Designing a nanobody against an HxlR family transcriptional regulator

The target is an HxlR family transcriptional regulator from Pseudomonadota.

Target sequence: MEMPLRPTVLPDCTGVGDVLSRIGDKWSVQIIVVLHDSAQRFNGVKRGVPGISQQMLTRTLRNLERDGLVDRTVRASKPPQVEYVLTPLGRSLAGPVRALAAWAIEHRAAICDSRTTFDASEDENAHR

Starting nanobody binder, numbered sequentially rather than by an antibody scheme: QVQLVESGGGLVQAGGSLRLSCAASGFTDNTLFSAWYRQAPGKEREWVAAILFDGSRTRYADSVKGRFTISRDNAKNTVYLQMNSLKPEDTAVYYCNVTVLAPGLRLKDYWGQGTQVTVSA

A model of the two together, with the target as the first chain:
């Protein structure tokens, strides 16, 4: 089976930029990392994402569910319990996220050196 | 439950070889890299080698370049350190380390209990 020669153009529902913004979102990547370890109930996810409010977590989980990255499931118990789990699509983001994290770790010293040089230059300019 | 178990250490004469293994269990798709460290008596623990989660990049301390090779077998979730041309100064306890991406986008390190390597003159 041949690989497509052109990327599929998605209709108005989403573009590449929207998908990349999901990865760059302050909360979404953290929720994906929490759920990568295991399925979690709402409060379990909240504990794993420092600083997120209940309202923001609710909104972010809905967006991830709408995008097909997270499923809500009902566990048979008394009372029934809702759990959140990564879909296969959501799990497929683990590789890209790990690659970016590894890149960040690998280049941390170079980034710190660059910041030091920039900050020193800004201090000299501020003497103007 | 996350566990790292090293094996393959022992006594060997200078110029000899050993292969260390680090079997990992309880990890998910959150690993970033695996590494070997060593600690000789009376010295600080020092980094020896590292390998990315997908095996695509390896790095070595200058003192072991050309003699040691780090590798991984993803099917067995195991990392290896092939140590050739061993010298008495390679004598140390060797520790396996795995770094993961944890909640809050923080790094978390896991360590094995270590395996002794002794290189006699």
């Amino acid at each position: 089976m041949e690989m497509p020669l052109r990327p599929t153009v998605l209709p108005d529902c989403t573009g590449v930029g929207d998908v990349l913004s999901r990865i760059g979102d302050k909360w979404s990547v953290q929720i994906i990392v929490v759920l990568h370890d295991s399925a979690q109930r709402f409060n379990g996810v909240k504990r794993g994402v420092p600083g997120i409010s209940q309202q923001m977590l609710t909104r972010t989980l809905r967006n991830l569910e709408r995008d097909g990255l997270v499923d809500r499931t009902v566990r048979a118990s008394k009372p029934p319990q809702v759990e959140y789990v990564l879909t296969p699509l959501g799990r497929s983001l683990a590789g890209p996220v790990r690659a970016l994290a590894a890149w960040a770790i690998e280049h941390r010293a170079a980034i710190c050196d660059s910041r030091t040089t920039f900050d020193a230059s800004e201090d000299e300019n501020a003497h103007r | 439950q996350v566990q790292l178990v090293e094996s393959g250490g022992g006594l060997v004469q200078a110029g000899g070889s050993l292969r260390l293994s680090c079997a990992a269990s309880g990890f998910t798709d959150n690993t970033l890299f695996s590494a070997w460290y060593r600690q000789a008596p009376g010295k600080e623990r020092e980094w020896v080698a590292a390998i990315l989660f997908d095996g695509s990049r390896t790095r070595y301390a200058d003192s072991v370049k050309g003699r040691f090779t780090i590798s991984r077998d993803n099917a067995k979730n195991t990392v290896y350190l092939q140590m050739n041309s061993l010298k008495p100064e390679d004598t140390a306890v060797y520790y396996c380390n795995v770094t993961v991406l944890a909640p809050g986008l923080r790094l978390k390190d896991y360590w094995g209990q270590g395996t002794q390597v002794t290189v006699s003159a």

Every structure and binding outcome here is computed, not measured.

1. Q: Binder Arg57 forms a salt bridge with target Glu106, and binder Leu107 rests against target Ile105. Is the candidate with p.Arg57Lys and p.Leu107Met predicted to bind better than its parent, the starting design?

A: No, they are on par, so the parent stays. Both contacts survive, probably because charge and hydrophobicity are conserved, although binder Thr31 loses a hydrogen bond to target Arg98.

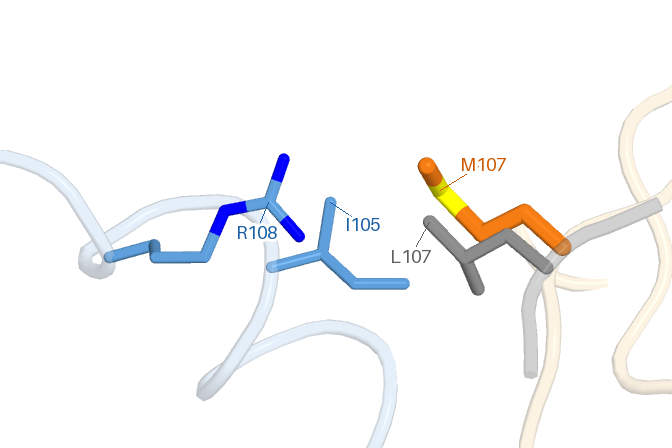
Replacement p.Leu107Met near target Ile105 and Arg108, with the old side chain gray, the new one orange and target residues blue. Only one of the repeated predictions is pictured each time, with dashes for its possible hydrogen bonds; some don't hold up in repeat predictions, and the text doesn't count them.

2. Q: Binder Thr28 hydrogen-bonds to target Asp37, Leu32 contacts target Arg98 and Ala101, Arg57 pairs with target Glu106, and binder Ala102 grazes target Val33. Would p.Thr28Ser, p.Leu32Val, p.Arg57Asn and p.Ala102Phe make predicted binding better or worse?

A: Far worse, with no reliable binding pose. Shortening Leu32 or removing Arg57's charge may contribute, but neither is tested alone.

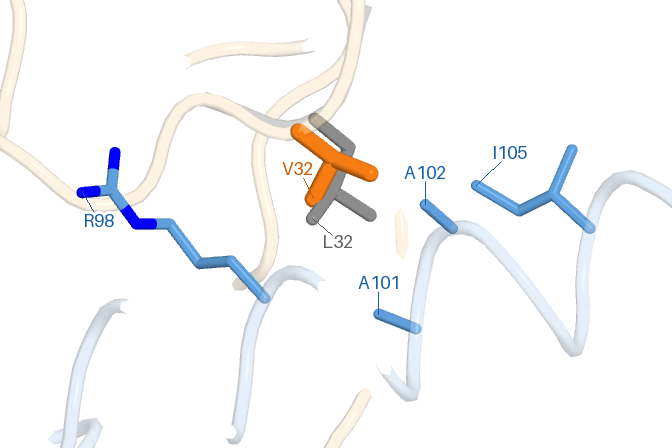
Replacement p.Leu32Val near target Arg98, Ala101, Ala102 and Ile105.

3. Q: Binder Thr31 hydrogen-bonds to target Arg98 through both backbone and side chain, while Leu107 contacts target Ile105. How would you characterise the effect of p.Thr31Gln with p.Leu107Val?

A: Favourable: modelled binding improves, and this candidate becomes the parent. Gln31 keeps only the backbone bond, and Val107 still meets target Ile105. These contacts do not explain the gain.

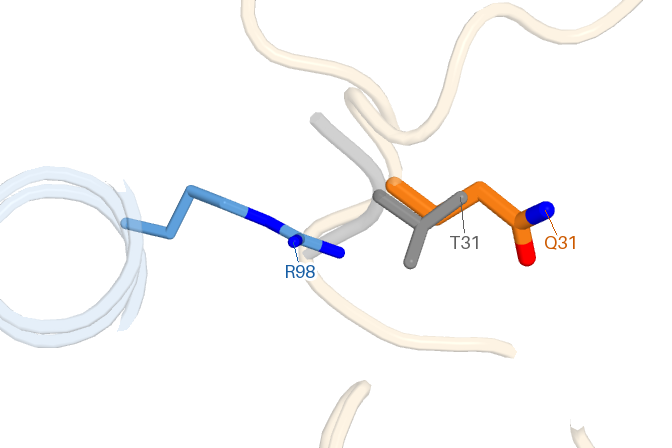
Replacement p.Thr31Gln beside target Arg98.

4. Q: Binder Phe33 lies against target Ala102 and Ile105, and Pro103 brushes target Val34 and Gly48. Do p.Phe33Pro and p.Pro103Tyr weaken or strengthen predicted binding?

A: They weaken it greatly, leaving no convincing pose. Proline, which lacks a backbone NH, may distort the end of CDR1, the first binding loop, and tyrosine may crowd the target.

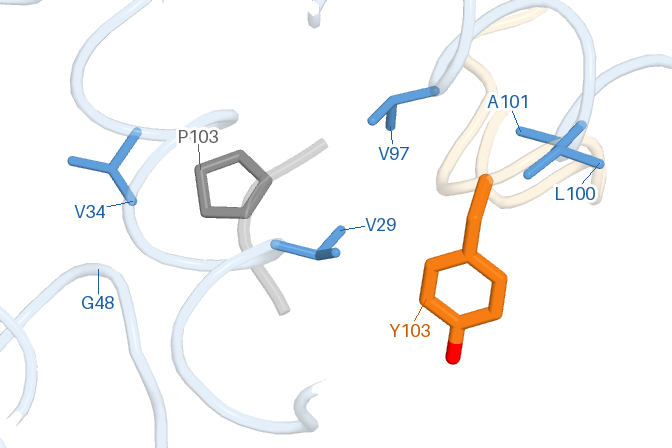
Replacement p.Pro103Tyr, overlaid on the parent's pose, near target Val34 and Gly48.

5. Q: In CDR3, binder Leu101 contacts target Val33 and Ala101, and Leu105 contacts target Gln30. Is the version with p.Leu101Val and p.Leu105Thr expected to bind better than the parent?

A: No, it is predicted to be far poorer and cannot be placed with confidence. The shorter, beta-branched side chains may fail to reach the target's helices.

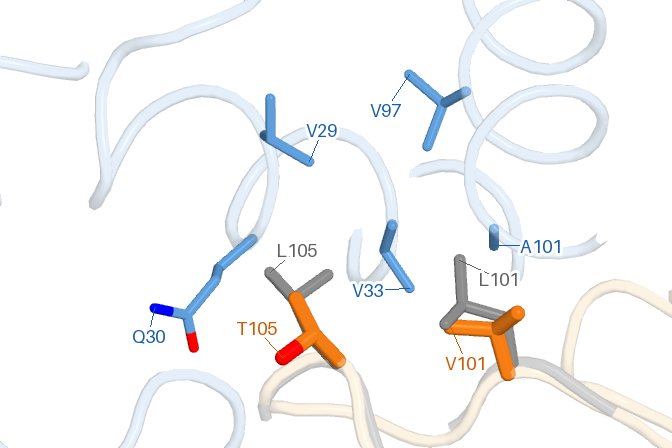
Replacements p.Leu101Val and p.Leu105Thr, overlaid on the parent's pose, near target Gln30, Val33 and Ala101.

6. Q: Binder Asp29 makes backbone hydrogen bonds to target His36 and Arg98, also resting against the former and salt-bridging the latter. Binder Gln31's backbone and Phe53's ring meet that arginine too, while Pro103 skims target Val34 and Gly48. Would p.Asp29Ser, p.Gln31Thr, p.Phe53Trp and p.Pro103Ala give better or worse computed binding?

A: Better, making this the parent. Ser29 trades the salt bridge for a hydrogen bond to target His36's backbone, and Thr31 keeps the backbone bond. Trp53 adds target Ala99, Ala103 settles against target Gly48, and binder Asn30 gains hydrogen bonds to target His36 and the backbone of target Val33. The richer network plausibly helps, though no single replacement can be credited.

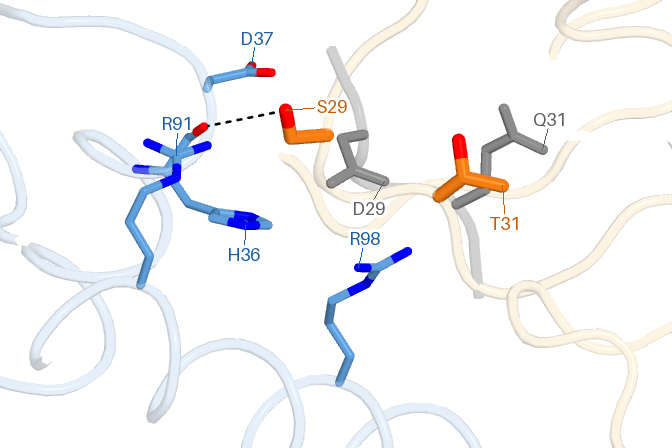
Replacements p.Asp29Ser and p.Gln31Thr near target His36, Asp37 and Arg98.

7. Q: Binder Ser29 bonds to target His36 and Arg98, and Trp53 covers target Arg98 and Ala99. Binder Val107 and, marginally, Thr99 touch target Ile105. What is the effect of p.Ser29Asp, p.Trp53Phe, p.Thr99Ile and p.Val107Leu?

A: Strongly unfavourable: predicted binding suffers. Phe53 and Leu107 keep those partners, but Ile99 has no steady contact. Asp29 loses the hydrogen bonds to target His36, binder Asn30 exchanges its two new bonds for one to target Asp37, and binder Thr28 releases that aspartate. Disruption of this CDR1 network is a likely cause.

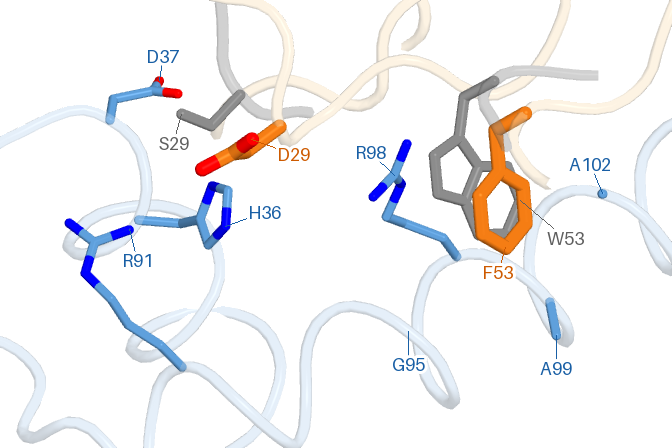
Replacements p.Ser29Asp and p.Trp53Phe near target His36, Asp37, Arg98 and Ala99.

8. Q: Binder Leu32 touches target Arg98 and Ala101, and binder Leu101 touches target Val33 and Ala101. Do p.Leu32Glu and p.Leu101Val weaken or strengthen modelled binding?

A: They weaken it sharply, and no dependable pose emerges. Adding a charge and shortening a side chain probably spoil the nonpolar packing around target Ala101.

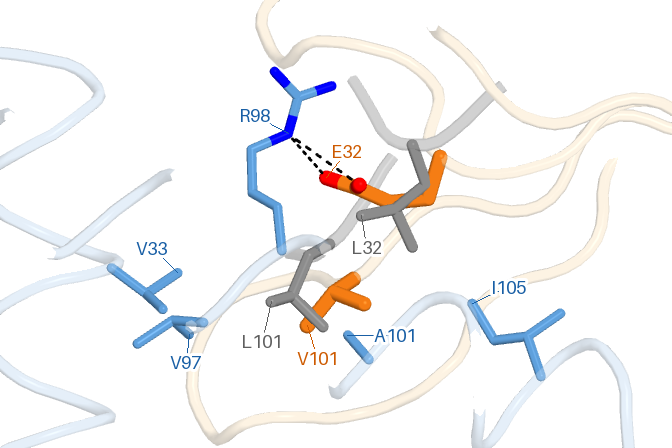
Replacements p.Leu32Glu and p.Leu101Val near target Val33, Arg98 and Ala101.

9. Q: In CDR2, binder Trp53 covers target Arg98 and Ala99, and Arg57 pairs with target Glu106. Do p.Trp53Asp and p.Arg57Tyr yield a better predicted binder than the parent?

A: No, a much poorer one, whose placement is uncertain. Losing both a broad aromatic surface and a complementary charge could explain this.

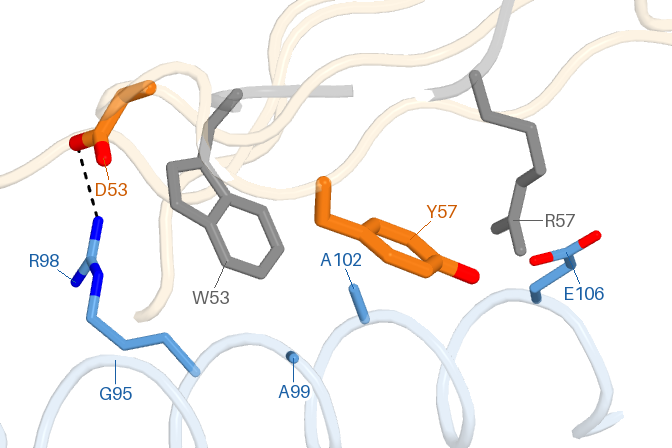
Replacements p.Trp53Asp and p.Arg57Tyr near target Arg98, Ala99 and Glu106.

10. Q: Binder Phe33 contacts target Ile105, which binder Thr99 only grazes. Binder Ala102 brushes target Val33, and binder Asp109 has no steady partner. Would a candidate with p.Phe33Ile, p.Thr99Ile, p.Ala102Gly and p.Asp109Tyr be expected to bind better or worse?

A: Better, and it becomes the parent. Ile33 meets target Ala102 and Ile105, and Ile99 now leans on that isoleucine too. Gly102 and Tyr109 only skim target Val33 and Arg108, respectively, and binder Thr28 loses its bond to target Asp37. Fuller hydrophobic packing may be responsible, although Ile99 also appears in candidate 7, so any benefit from it seems to depend on context.

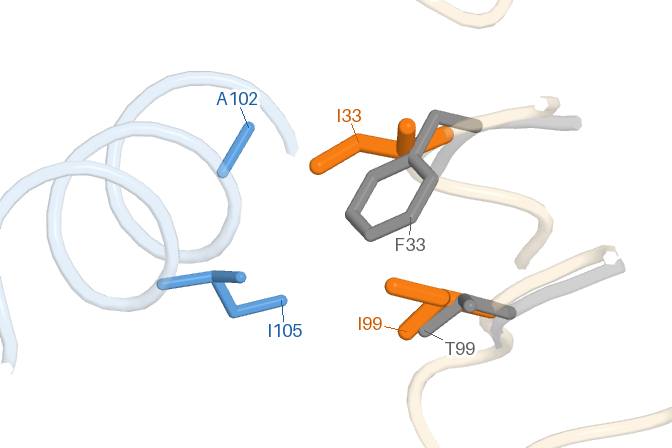
Replacements p.Phe33Ile and p.Thr99Ile near target Ala102 and Ile105.

11. Q: Binder Phe27 contacts target Asp37 and Ser38, Arg59 salt-bridges target Glu106, Leu101 meets target Val33 and Ala101, and Tyr109 grazes target Arg108. How would you describe the effect of p.Phe27Lys, p.Arg59Ile, p.Leu101Tyr and p.Tyr109Asp?

A: Very unfavourable: computed binding suffers, with no trustworthy pose. Lost packing, the missing salt bridge or an oversized Tyr101 could each contribute.

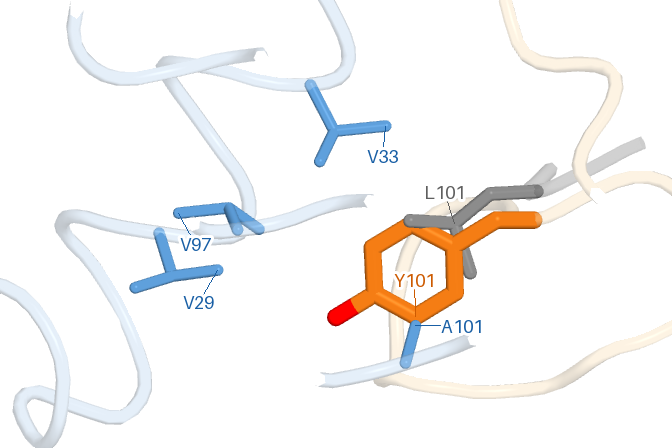
Replacement p.Leu101Tyr near target Val29, Val33, Val97 and Ala101.

12. Q: Binder Thr31's backbone bonds to target Arg98, and Leu52 skims target Ala102. Binder Trp53 spans target Gly95, Arg98 and Ala99, while Ile99 contacts target Ile105. Do p.Thr31Ile, p.Leu52Ile, p.Trp53Phe and p.Ile99Phe weaken or strengthen predicted binding?

A: Neither; it holds about steady, and the parent stays. Ile31 retains the backbone bond, which needs no particular side chain. Ile52 packs against target Ala102, Phe53 loses only target Gly95, and Phe99 keeps target Ile105. These sites appear to accept alternative hydrophobic residues, unless gains and losses cancel.

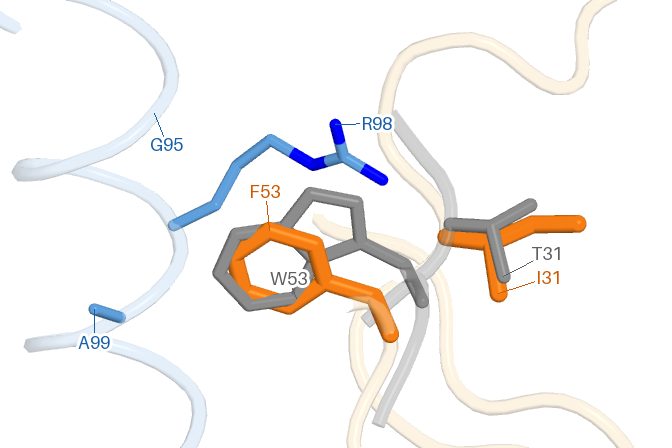
Replacements p.Trp53Phe and p.Thr31Ile near target Gly95, Arg98 and Ala99.

13. Q: Binder Leu32 lies against target Arg98 and Ala101, and Arg59 pairs with target Glu106. Is the version with p.Leu32Arg and p.Arg59Gln modelled as a better binder than the parent?

A: No, as a far poorer one, lacking a reliable pose. Arg32 may be repelled by target Arg98, and neutral Gln59 cannot form a salt bridge.

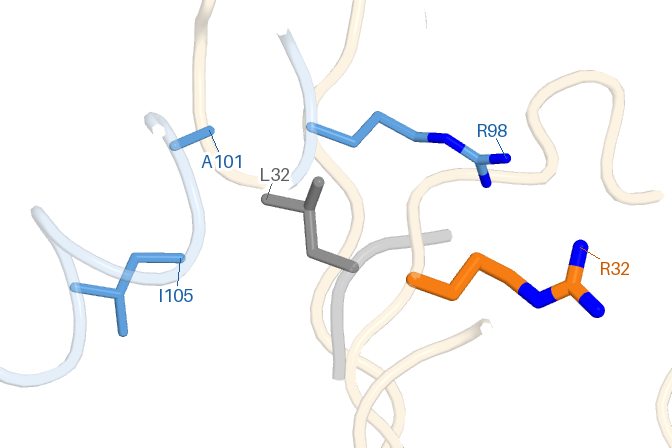
Replacement p.Leu32Arg, overlaid on the parent's pose, near target Arg98, Ala101 and Ile105.

14. Q: Binder Ile33 contacts target Ala102 and Ile105, while Gly104 lightly touches target Gln30, Gly48 and Pro50. Would p.Ile33Pro with p.Gly104Ala leave predicted binding better or worse?

A: Much worse. Ala104 rests on target Pro50, but Pro33 keeps only target Ala102, and binder Trp53 loses target Gly95. As in candidate 4, proline is a suspect, apparently unable to reach target Ile105.

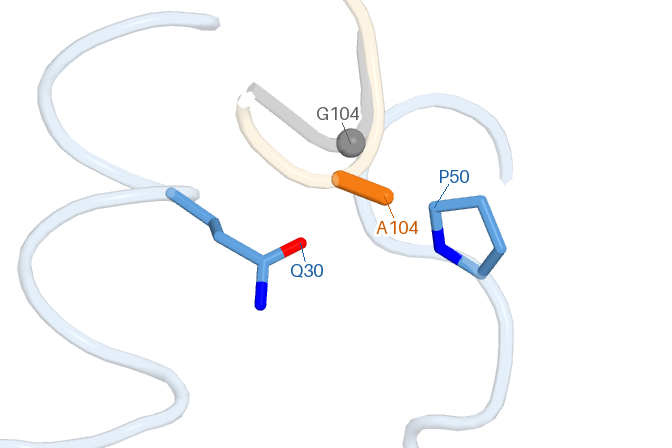
Replacement p.Gly104Ala near target Gln30 and Pro50.

15. Q: Binder Asn30 hydrogen-bonds to target Val33, His36 and Asp37. Binder Leu32 and Leu101 share target Ala101 and touch target Arg98 and Val33, respectively, while Trp53 spans target Gly95, Arg98 and Ala99. What effect do p.Asn30Gln, p.Leu32Phe, p.Trp53Ala and p.Leu101Tyr have?

A: A highly unfavourable one: modelled binding suffers, and the pose is uncertain. Three larger side chains may overfill their sites, while alanine removes the aromatic surface.

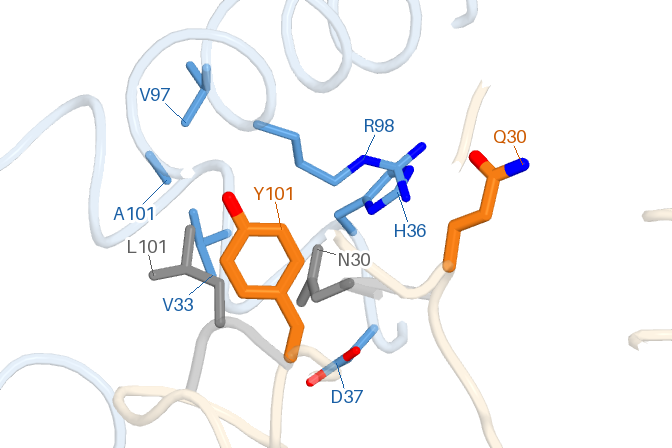
Replacements p.Leu101Tyr and p.Asn30Gln, overlaid on the parent's pose, near target Val33, His36, Asp37 and Ala101.

16. Q: Binder Leu32 meets target Arg98 and Ala101, and Leu105 lies along target Val29, Gln30 and Val33. Do p.Leu32Tyr and p.Leu105Gly weaken or strengthen computed binding?

A: They weaken it severely, with no convincing placement. Tyrosine may be too bulky, and glycine leaves no side chain to pack against the helix.

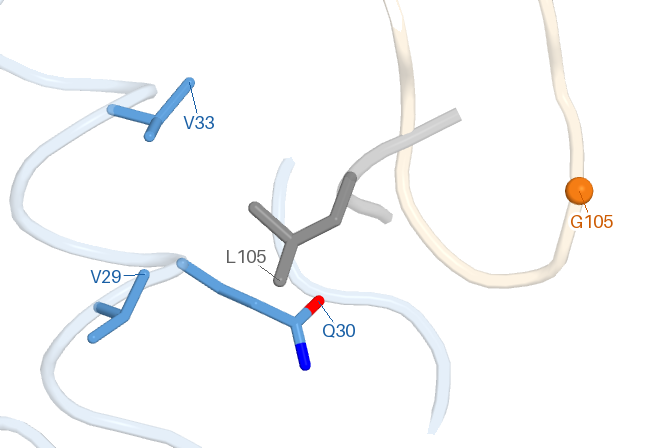
Replacement p.Leu105Gly, overlaid on the parent's pose, near target Val29, Gln30 and Val33.

The best design overall is candidate 10, predicted to bind far better than the start, with moderate confidence in its interface. It carries p.Asp29Ser, p.Phe33Ile, p.Phe53Trp, p.Thr99Ile, p.Ala102Gly, p.Pro103Ala, p.Leu107Val and p.Asp109Tyr.

Final sequence: QVQLVESGGGLVQAGGSLRLSCAASGFTSNTLISAWYRQAPGKEREWVAAILWDGSRTRYADSVKGRFTISRDNAKNTVYLQMNSLKPEDTAVYYCNVIVLGAGLRVKYYWGQGTQVTVSA

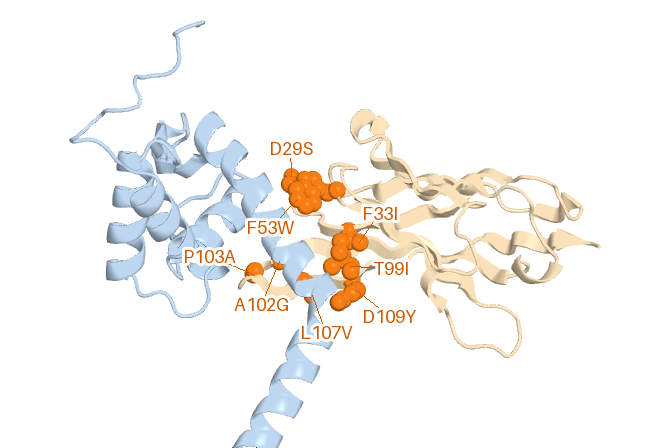
The final complex, with the target pale blue, the binder pale orange and side chains that differ from the start as orange spheres.

The predictions favour a binder that covers the target's helices with well-fitted hydrophobic side chains. That means leucines at binder positions 32 and 101 around target Ala101, and Leu105 along target Val29, Gln30 and Val33. Binder Ile33, Ile99 and Val107 gather around target Ile105, and an aromatic residue at binder position 53 lies over target Arg98 and Ala99.

They also favour small, neutral polar residues, binder Ser29 and Asn30, hydrogen-bonding around target His36 and Asp37, with binder Phe27 packed alongside. Positive charges at binder positions 57 and 59 complement target Glu106. Binder position 31 bonds through its backbone and appears tolerant.

Because replacements always come in groups, the warnings are inferences. The predictions disfavour shrinking, enlarging or charging binder Leu32, resizing Leu101, shortening Leu105, putting proline at 33, restoring aspartate at 29, removing the ring at 53, and neutralising 57 or 59.